A two-helix minibinder against a Clostridium molybdenum cofactor synthesis protein

The binder covers a mostly helical surface on a molybdenum cofactor synthesis domain-containing protein from Clostridium. Tyrosines, isoleucines and a proline lie there among charged side chains.

Target sequence: MITAGIITVNDKGYKEEDDYRGRIIKRYLENRGYQILKYKILKSNQVDLENEMKYMSDELKVNLILTTGGIACRPTDIVPEATKNVIMKEVSGIAEGIRYYNLQRSKNVMLSRGVSGIRGETLIVNLPENPKYLISSLDFALETIEYGVEMVINKIKDCVI

The starting design has 88 residues and lays two helices across this surface.

Starting sequence: MTRRERVEALLARIMDNIIDVLNQFMEDIRRLAREVRRGGLGEREMRRIFRGFRQLLREMLLTLDFTRQEVAEIERDYREALEEERRS

Nothing here comes from an experiment: both the structures and the effects on binding are a model's predictions. Each variant is built on the best design so far and compared with it. Replaced residues always belong to the binder, and the partners they touch belong to the target.

The first variant combines N17T, V21Y, T67W and Q69W. On the binder's first helix, N17 rests against the target's Y20, and V21 against P131 and K132. On the second, T67 grazes Y20 and Q69 lies along R27. The variant ranks worse and is set aside. The model cannot place it reliably, so crowding by three new aromatic rings is only a possible explanation.

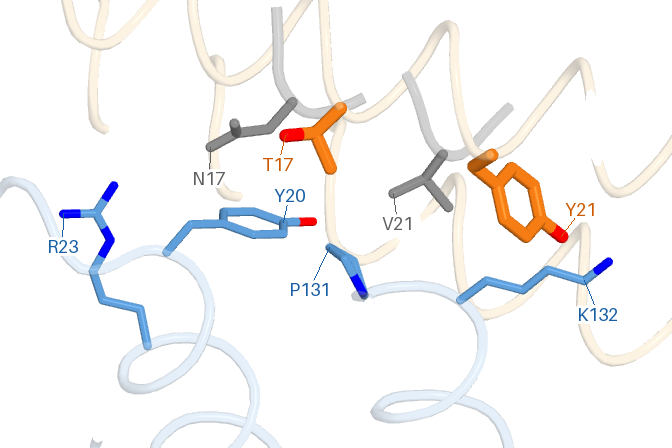
V21Y and N17T, with old side chains in gray and new ones in orange, beside target Y20, R23, P131 and K132 in blue. The close-ups each come from a single predicted structure, whose polar contacts are dashed; some don't hold up in repeat predictions, and the text doesn't count them.

Q24Y and R58D alter two polar contacts. Q24 hydrogen-bonds to the target's loop residue N130 and touches K132, while R58 forms a salt bridge with D139. Predicted affinity is far lower, and the starting design stays. No dependable structure emerges, but an aspartate facing D139 would plausibly turn attraction into repulsion.

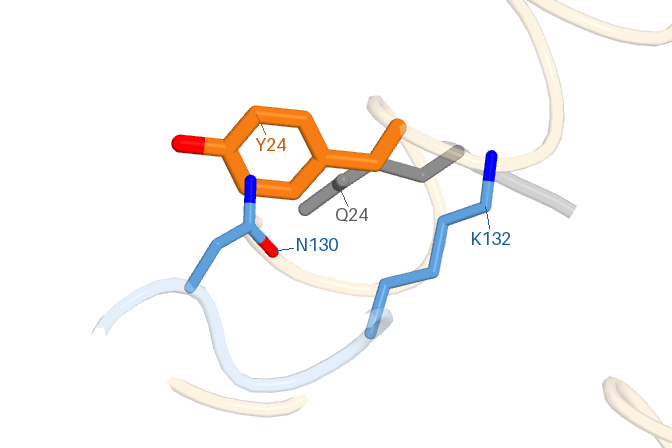
Q24Y beside target N130 and K132.

Next come L10R, where leucine touches the target's E17, and F66V, where phenylalanine sits against I24 and R27. This pair outperforms the start by a wide margin in silico and becomes the best design so far. R10 still touches E17, and its positive charge may suit that acidic neighbor. V66 keeps both partners and adds Y28. Elsewhere, the binder's T67 and Q69 gain hydrogen bonds to Y20 and N31, and its E59 no longer sits close to the like-charged D139. Neither replacement can be credited alone.

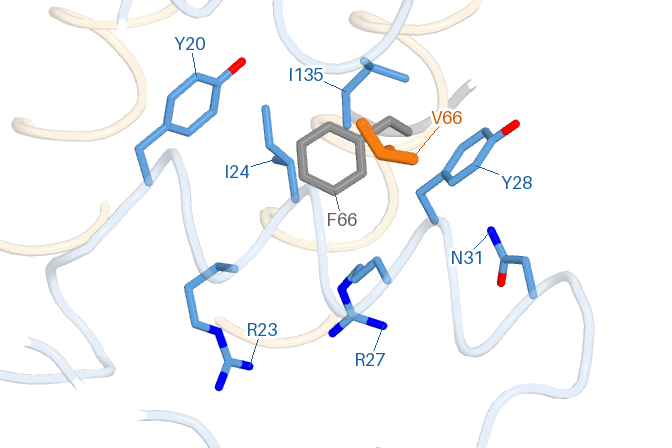
F66V among target residues including I24, R27 and Y28.

The following variant carries I18A, F25Q, E59H and V66F. I18 skims the target's Y20, F25 leans on K132, and V66 meets I24, R27 and Y28. E59 hydrogen-bonds to Y101, pairs with R105 and touches S136. The set is computed to be favorable, and all four replacements join L10R in the best design so far. A18 and Q25 keep their predecessors' contacts, and the restored F66 spans Y20, R23, I24 and R27. H59 gives up the salt bridge but hydrogen-bonds to both Y101 and D139. Histidine may suit the acidic D139 better than glutamate does, though its share of the gain is unknown.

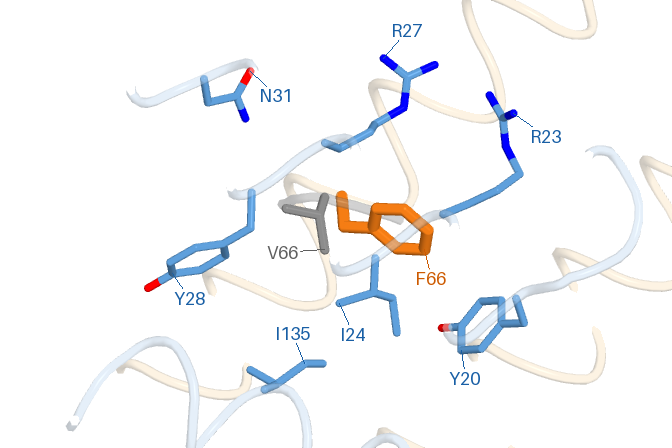
V66F among target residues including Y20, R23, I24 and R27.

Q55H replaces a glutamine that touches the target's Y101 and hydrogen-bonds to Q104, and F66Y adds a hydroxyl to the ring covering Y20, R23, I24 and R27. By the model, the result is less likely to bind, and it is dropped. H55 bonds to Y101 instead of Q104, Y66 keeps the same neighbors, and the binder's L62 loses touch with Y28. Either lost contact could contribute.

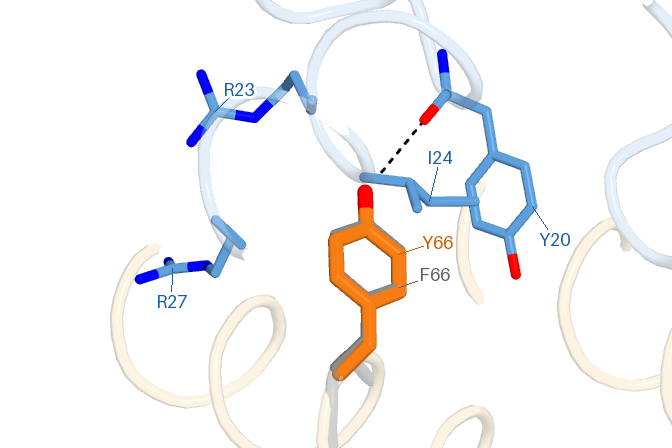
F66Y against target Y20, R23, I24 and R27.

Q24M changes the glutamine that meets the target's N130 and K132, while E45Q changes a residue with no lasting partner. Predicted affinity is about the same, and neither is kept. M24 lies against both neighbors without the hydrogen bond to N130, which suggests that packing can stand in for that bond.

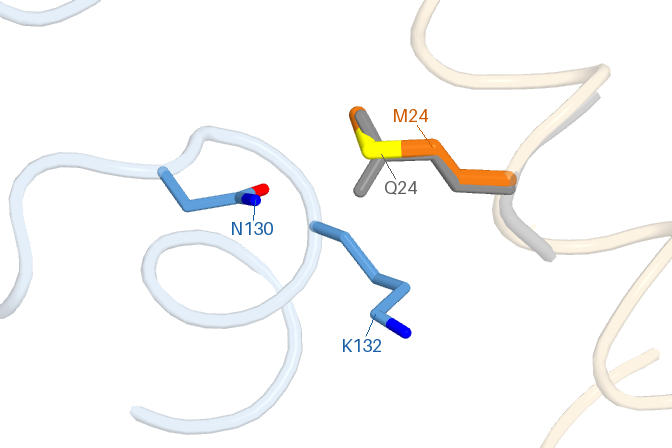
Q24M beside target N130 and K132.

I14L, L62K, Q69R and E70Q arrive together. I14 touches the target's Y20, and L62 nestles among Y28, I135 and D139. Q69 has a backbone hydrogen bond with R27, and E70 forms salt bridges with R23 and R27. The variant ranks far worse. L14 still meets Y20, but K62 hardly reaches its neighbors, R69 brings positive charge near R27, and Q70 holds only a hydrogen bond to R23. The binder's E73 also loses its bridge to R27. Poorer nonpolar packing and poorer charge pairing probably both count.

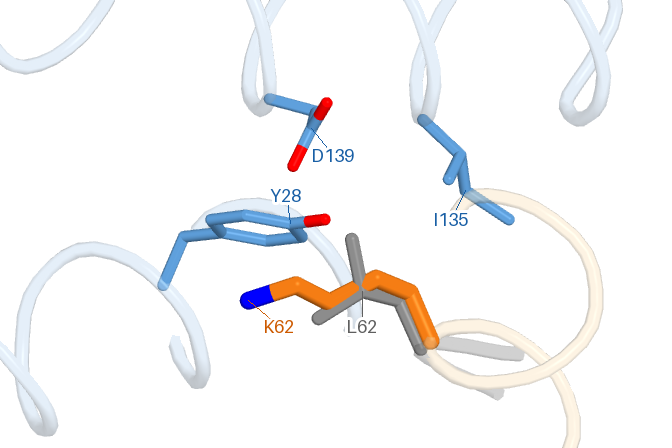
L62K among target Y28, I135 and D139.

Another variant joins Q24D, L62K, F66S and E70L. Q24 bonds to the target's N130, L62 contacts Y28, I135 and D139, F66 covers the patch around I24, and E70 pairs with R23 and R27. The combination is computed to be strongly unfavorable. D24 gains a salt bridge to K132, but K62 retains only Y28, S66 just brushes I24 and R27, and L70 rests on Y20 and R23 with no charge to offer. The new bridge seems too little to offset the losses along the second helix.

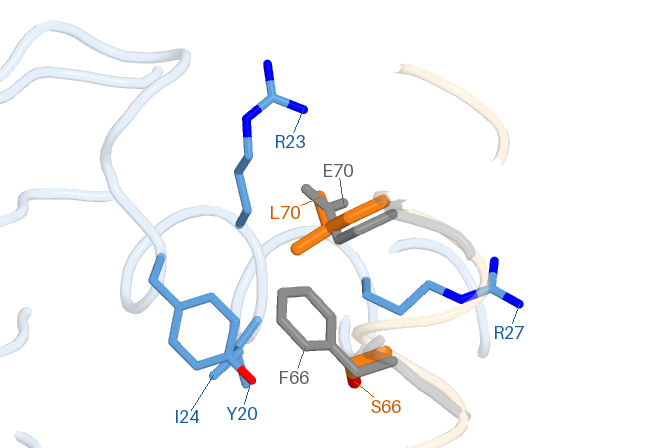
E70L and F66S beside target Y20, R23, I24 and R27.

Q24K, L32P, L62Y and F66Y change the partner of the target's N130, a leucine that grazes R105, and the two nonpolar residues over I135 and I24. This design underperforms severely in silico. K24 makes only glancing contact with K132, and P32 has no steady partner. Both tyrosines remain packed, although Y62 loses D139. Proline may disturb the first helix, and lysine is probably a poor match for the positive K132.

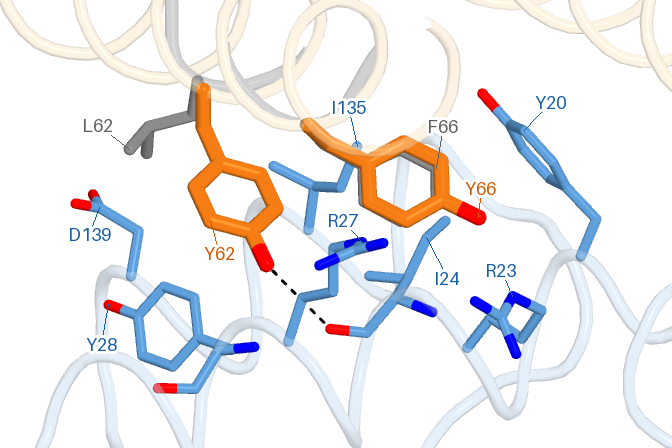
F66Y and L62Y with target residues including Y20, I24, Y28 and I135.

Q25Y replaces a glutamine lying against the target's K132, and E73K replaces a glutamate that bridges to R23 and R27. The model finds this variant much less likely to bind. Y25 still touches K132, whereas K73 loses both bridges and puts a positive charge near R23. Charge reversal is the likelier cause, though it is not tested alone.

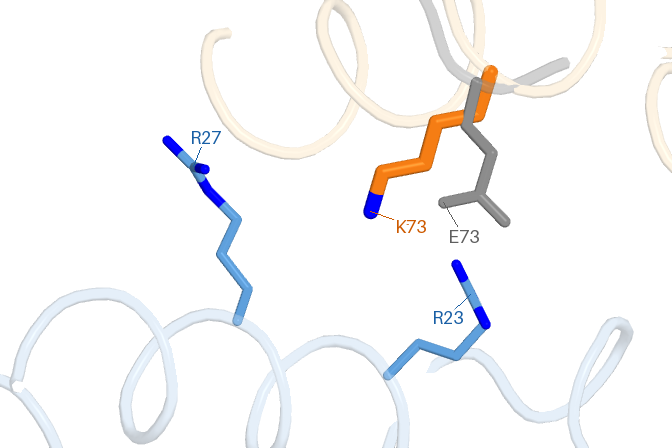
E73K beside target R23 and R27.

The next set is Q24D, T63L, Q69W and E70D. Beforehand, Q24 bonds to the target's N130, T63 skims Y20 and I135, Q69 contacts R27, and E70 pairs with R23 and R27. Predicted affinity is lower. D24 bridges to K132, L63 settles against I135, and W69 lies on R27 without the backbone hydrogen bond. D70 pairs only with R23, so aspartate may be too short to engage both arginines.

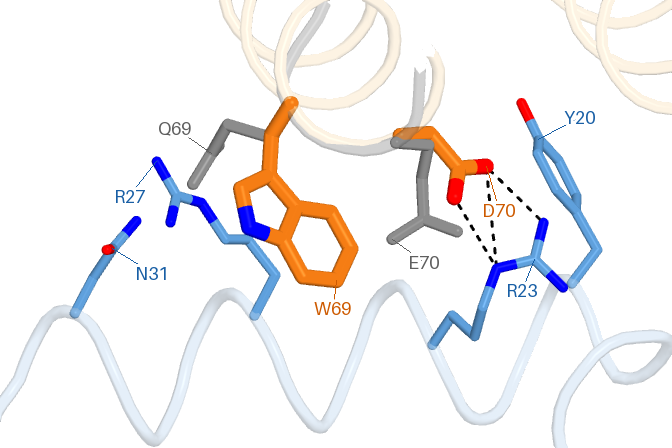
E70D and Q69W beside target Y20, R23, R27 and N31.

R10V, Q24R, F66Y and E70F alter, in order, contacts with the target's E17, with N130 and K132, with the patch around I24, and with R23 and R27. Together they rank far worse. V10 still touches E17, R24 scarcely meets its neighbors, and Y66 trades Y20 and R23 for Y28. F70 lies against Y20, R23 and I24, packing that probably cannot make up for the lost salt bridges.

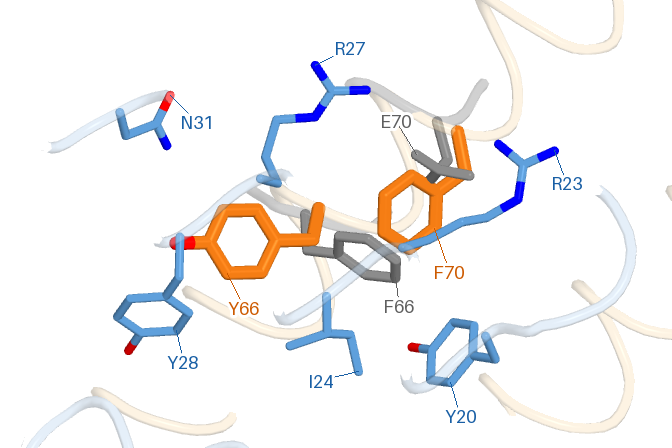
F66Y and E70F among target Y20, R23, I24, R27, Y28 and N31.

I14H changes a residue resting on the target's Y20, and Q55A trims the side chain that meets Y101 and Q104. The ranking hardly moves, and the best design so far stands. H14 maintains the contact with Y20, while A55 only brushes Y101 and R105. The hydrogen bond to Q104 appears dispensable, which makes its loss a doubtful explanation for the earlier result with Q55H and F66Y.

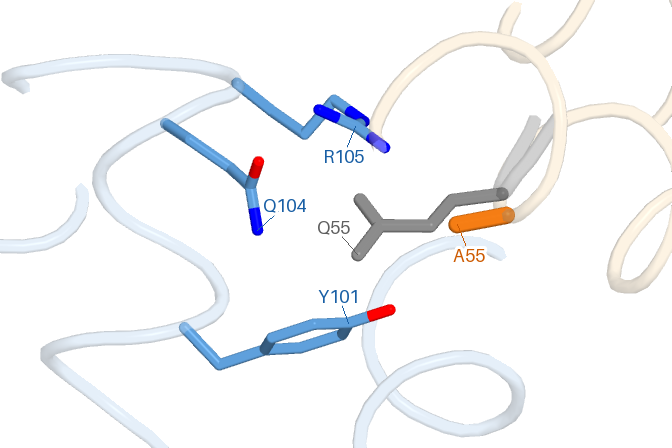
Q55A near target Y101, Q104 and R105.

R10F, N17S, L56F and F66P replace residues that touch the target's E17, Y20, R105 and the patch around I24, respectively. Predicted affinity falls sharply. The model settles on no trustworthy arrangement, so there are no new contacts to interpret. Proline lacks the backbone hydrogen that a helix relies on and may distort the second helix within the interface.

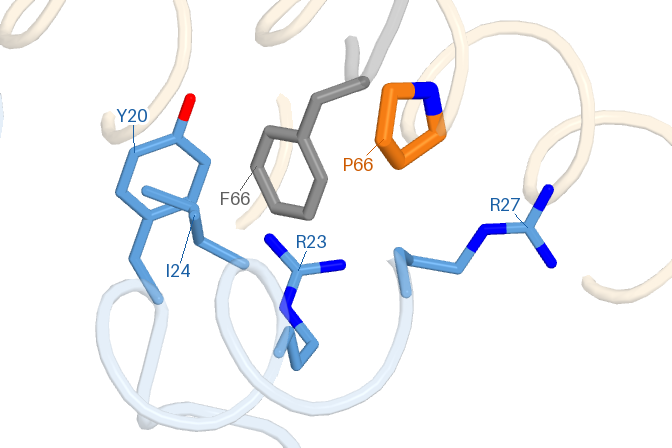
F66P beside target Y20, R23, I24 and R27.

N17F, Q24E, L61A and T63F span both helices. N17 touches the target's Y20, Q24 meets N130 and K132, L61 has no regular partner, and T63 grazes Y20 and I135. The set is computed to be roughly neutral and is not carried forward. F17 reaches Y20, I24 and P131, E24 keeps the bond to N130, A61 stays uninvolved, and F63 lies against I135. Losses elsewhere, including the bond from the binder's H59 to Y101, may cancel the added packing.

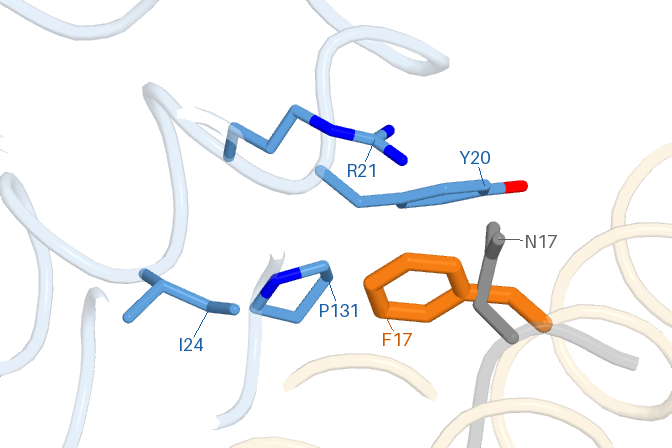
N17F among target Y20, R21, I24 and P131.

The best design overall is therefore the fourth variant, which differs from the start by L10R, I18A, F25Q and E59H. It ranks far better than the start, and its interface is predicted with confidence.

Final sequence: MTRRERVEARLARIMDNAIDVLNQQMEDIRRLAREVRRGGLGEREMRRIFRGFRQLLRHMLLTLDFTRQEVAEIERDYREALEEERRS

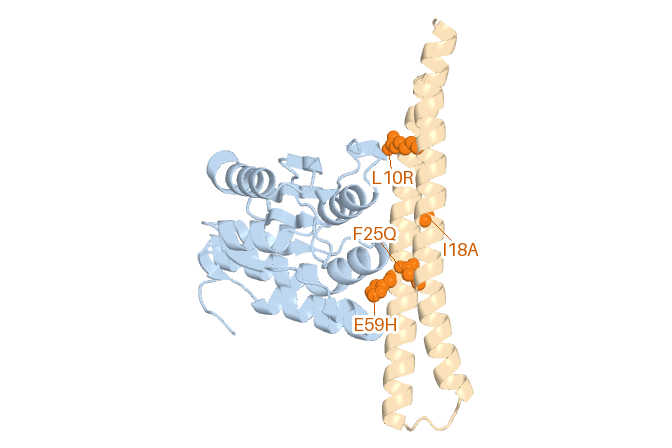
The final complex, with the target in pale blue, the binder in pale orange and side chains that differ from the start as orange spheres.

The predictions favor a second helix with nonpolar side chains at binder positions 62 and 66, leucine and phenylalanine in the best design, covering the target's Y20, I24, Y28 and I135. Valine at 66 also appears in an improved variant. Beside them, the predictions favor glutamates at 70 and 73 for the target's R23 and R27, glutamine at 69, and arginine at 58 with histidine at 59 facing D139. On the first helix, the preferred design offers R10 and R13 to the target's E17 and D18, and Q25 and D28 to K132. Binder positions 14, 17, 24, 55 and 63 accept some changes at little net predicted cost.

Because the replacements come in groups, the cautions are inferences as well. The predictions argue against positive charge near the target's R23 and R27, and against a binder with a shortened or neutral side chain at 70, an acid at 58, lysine at 62, serine or tyrosine at 66, or proline within either helix.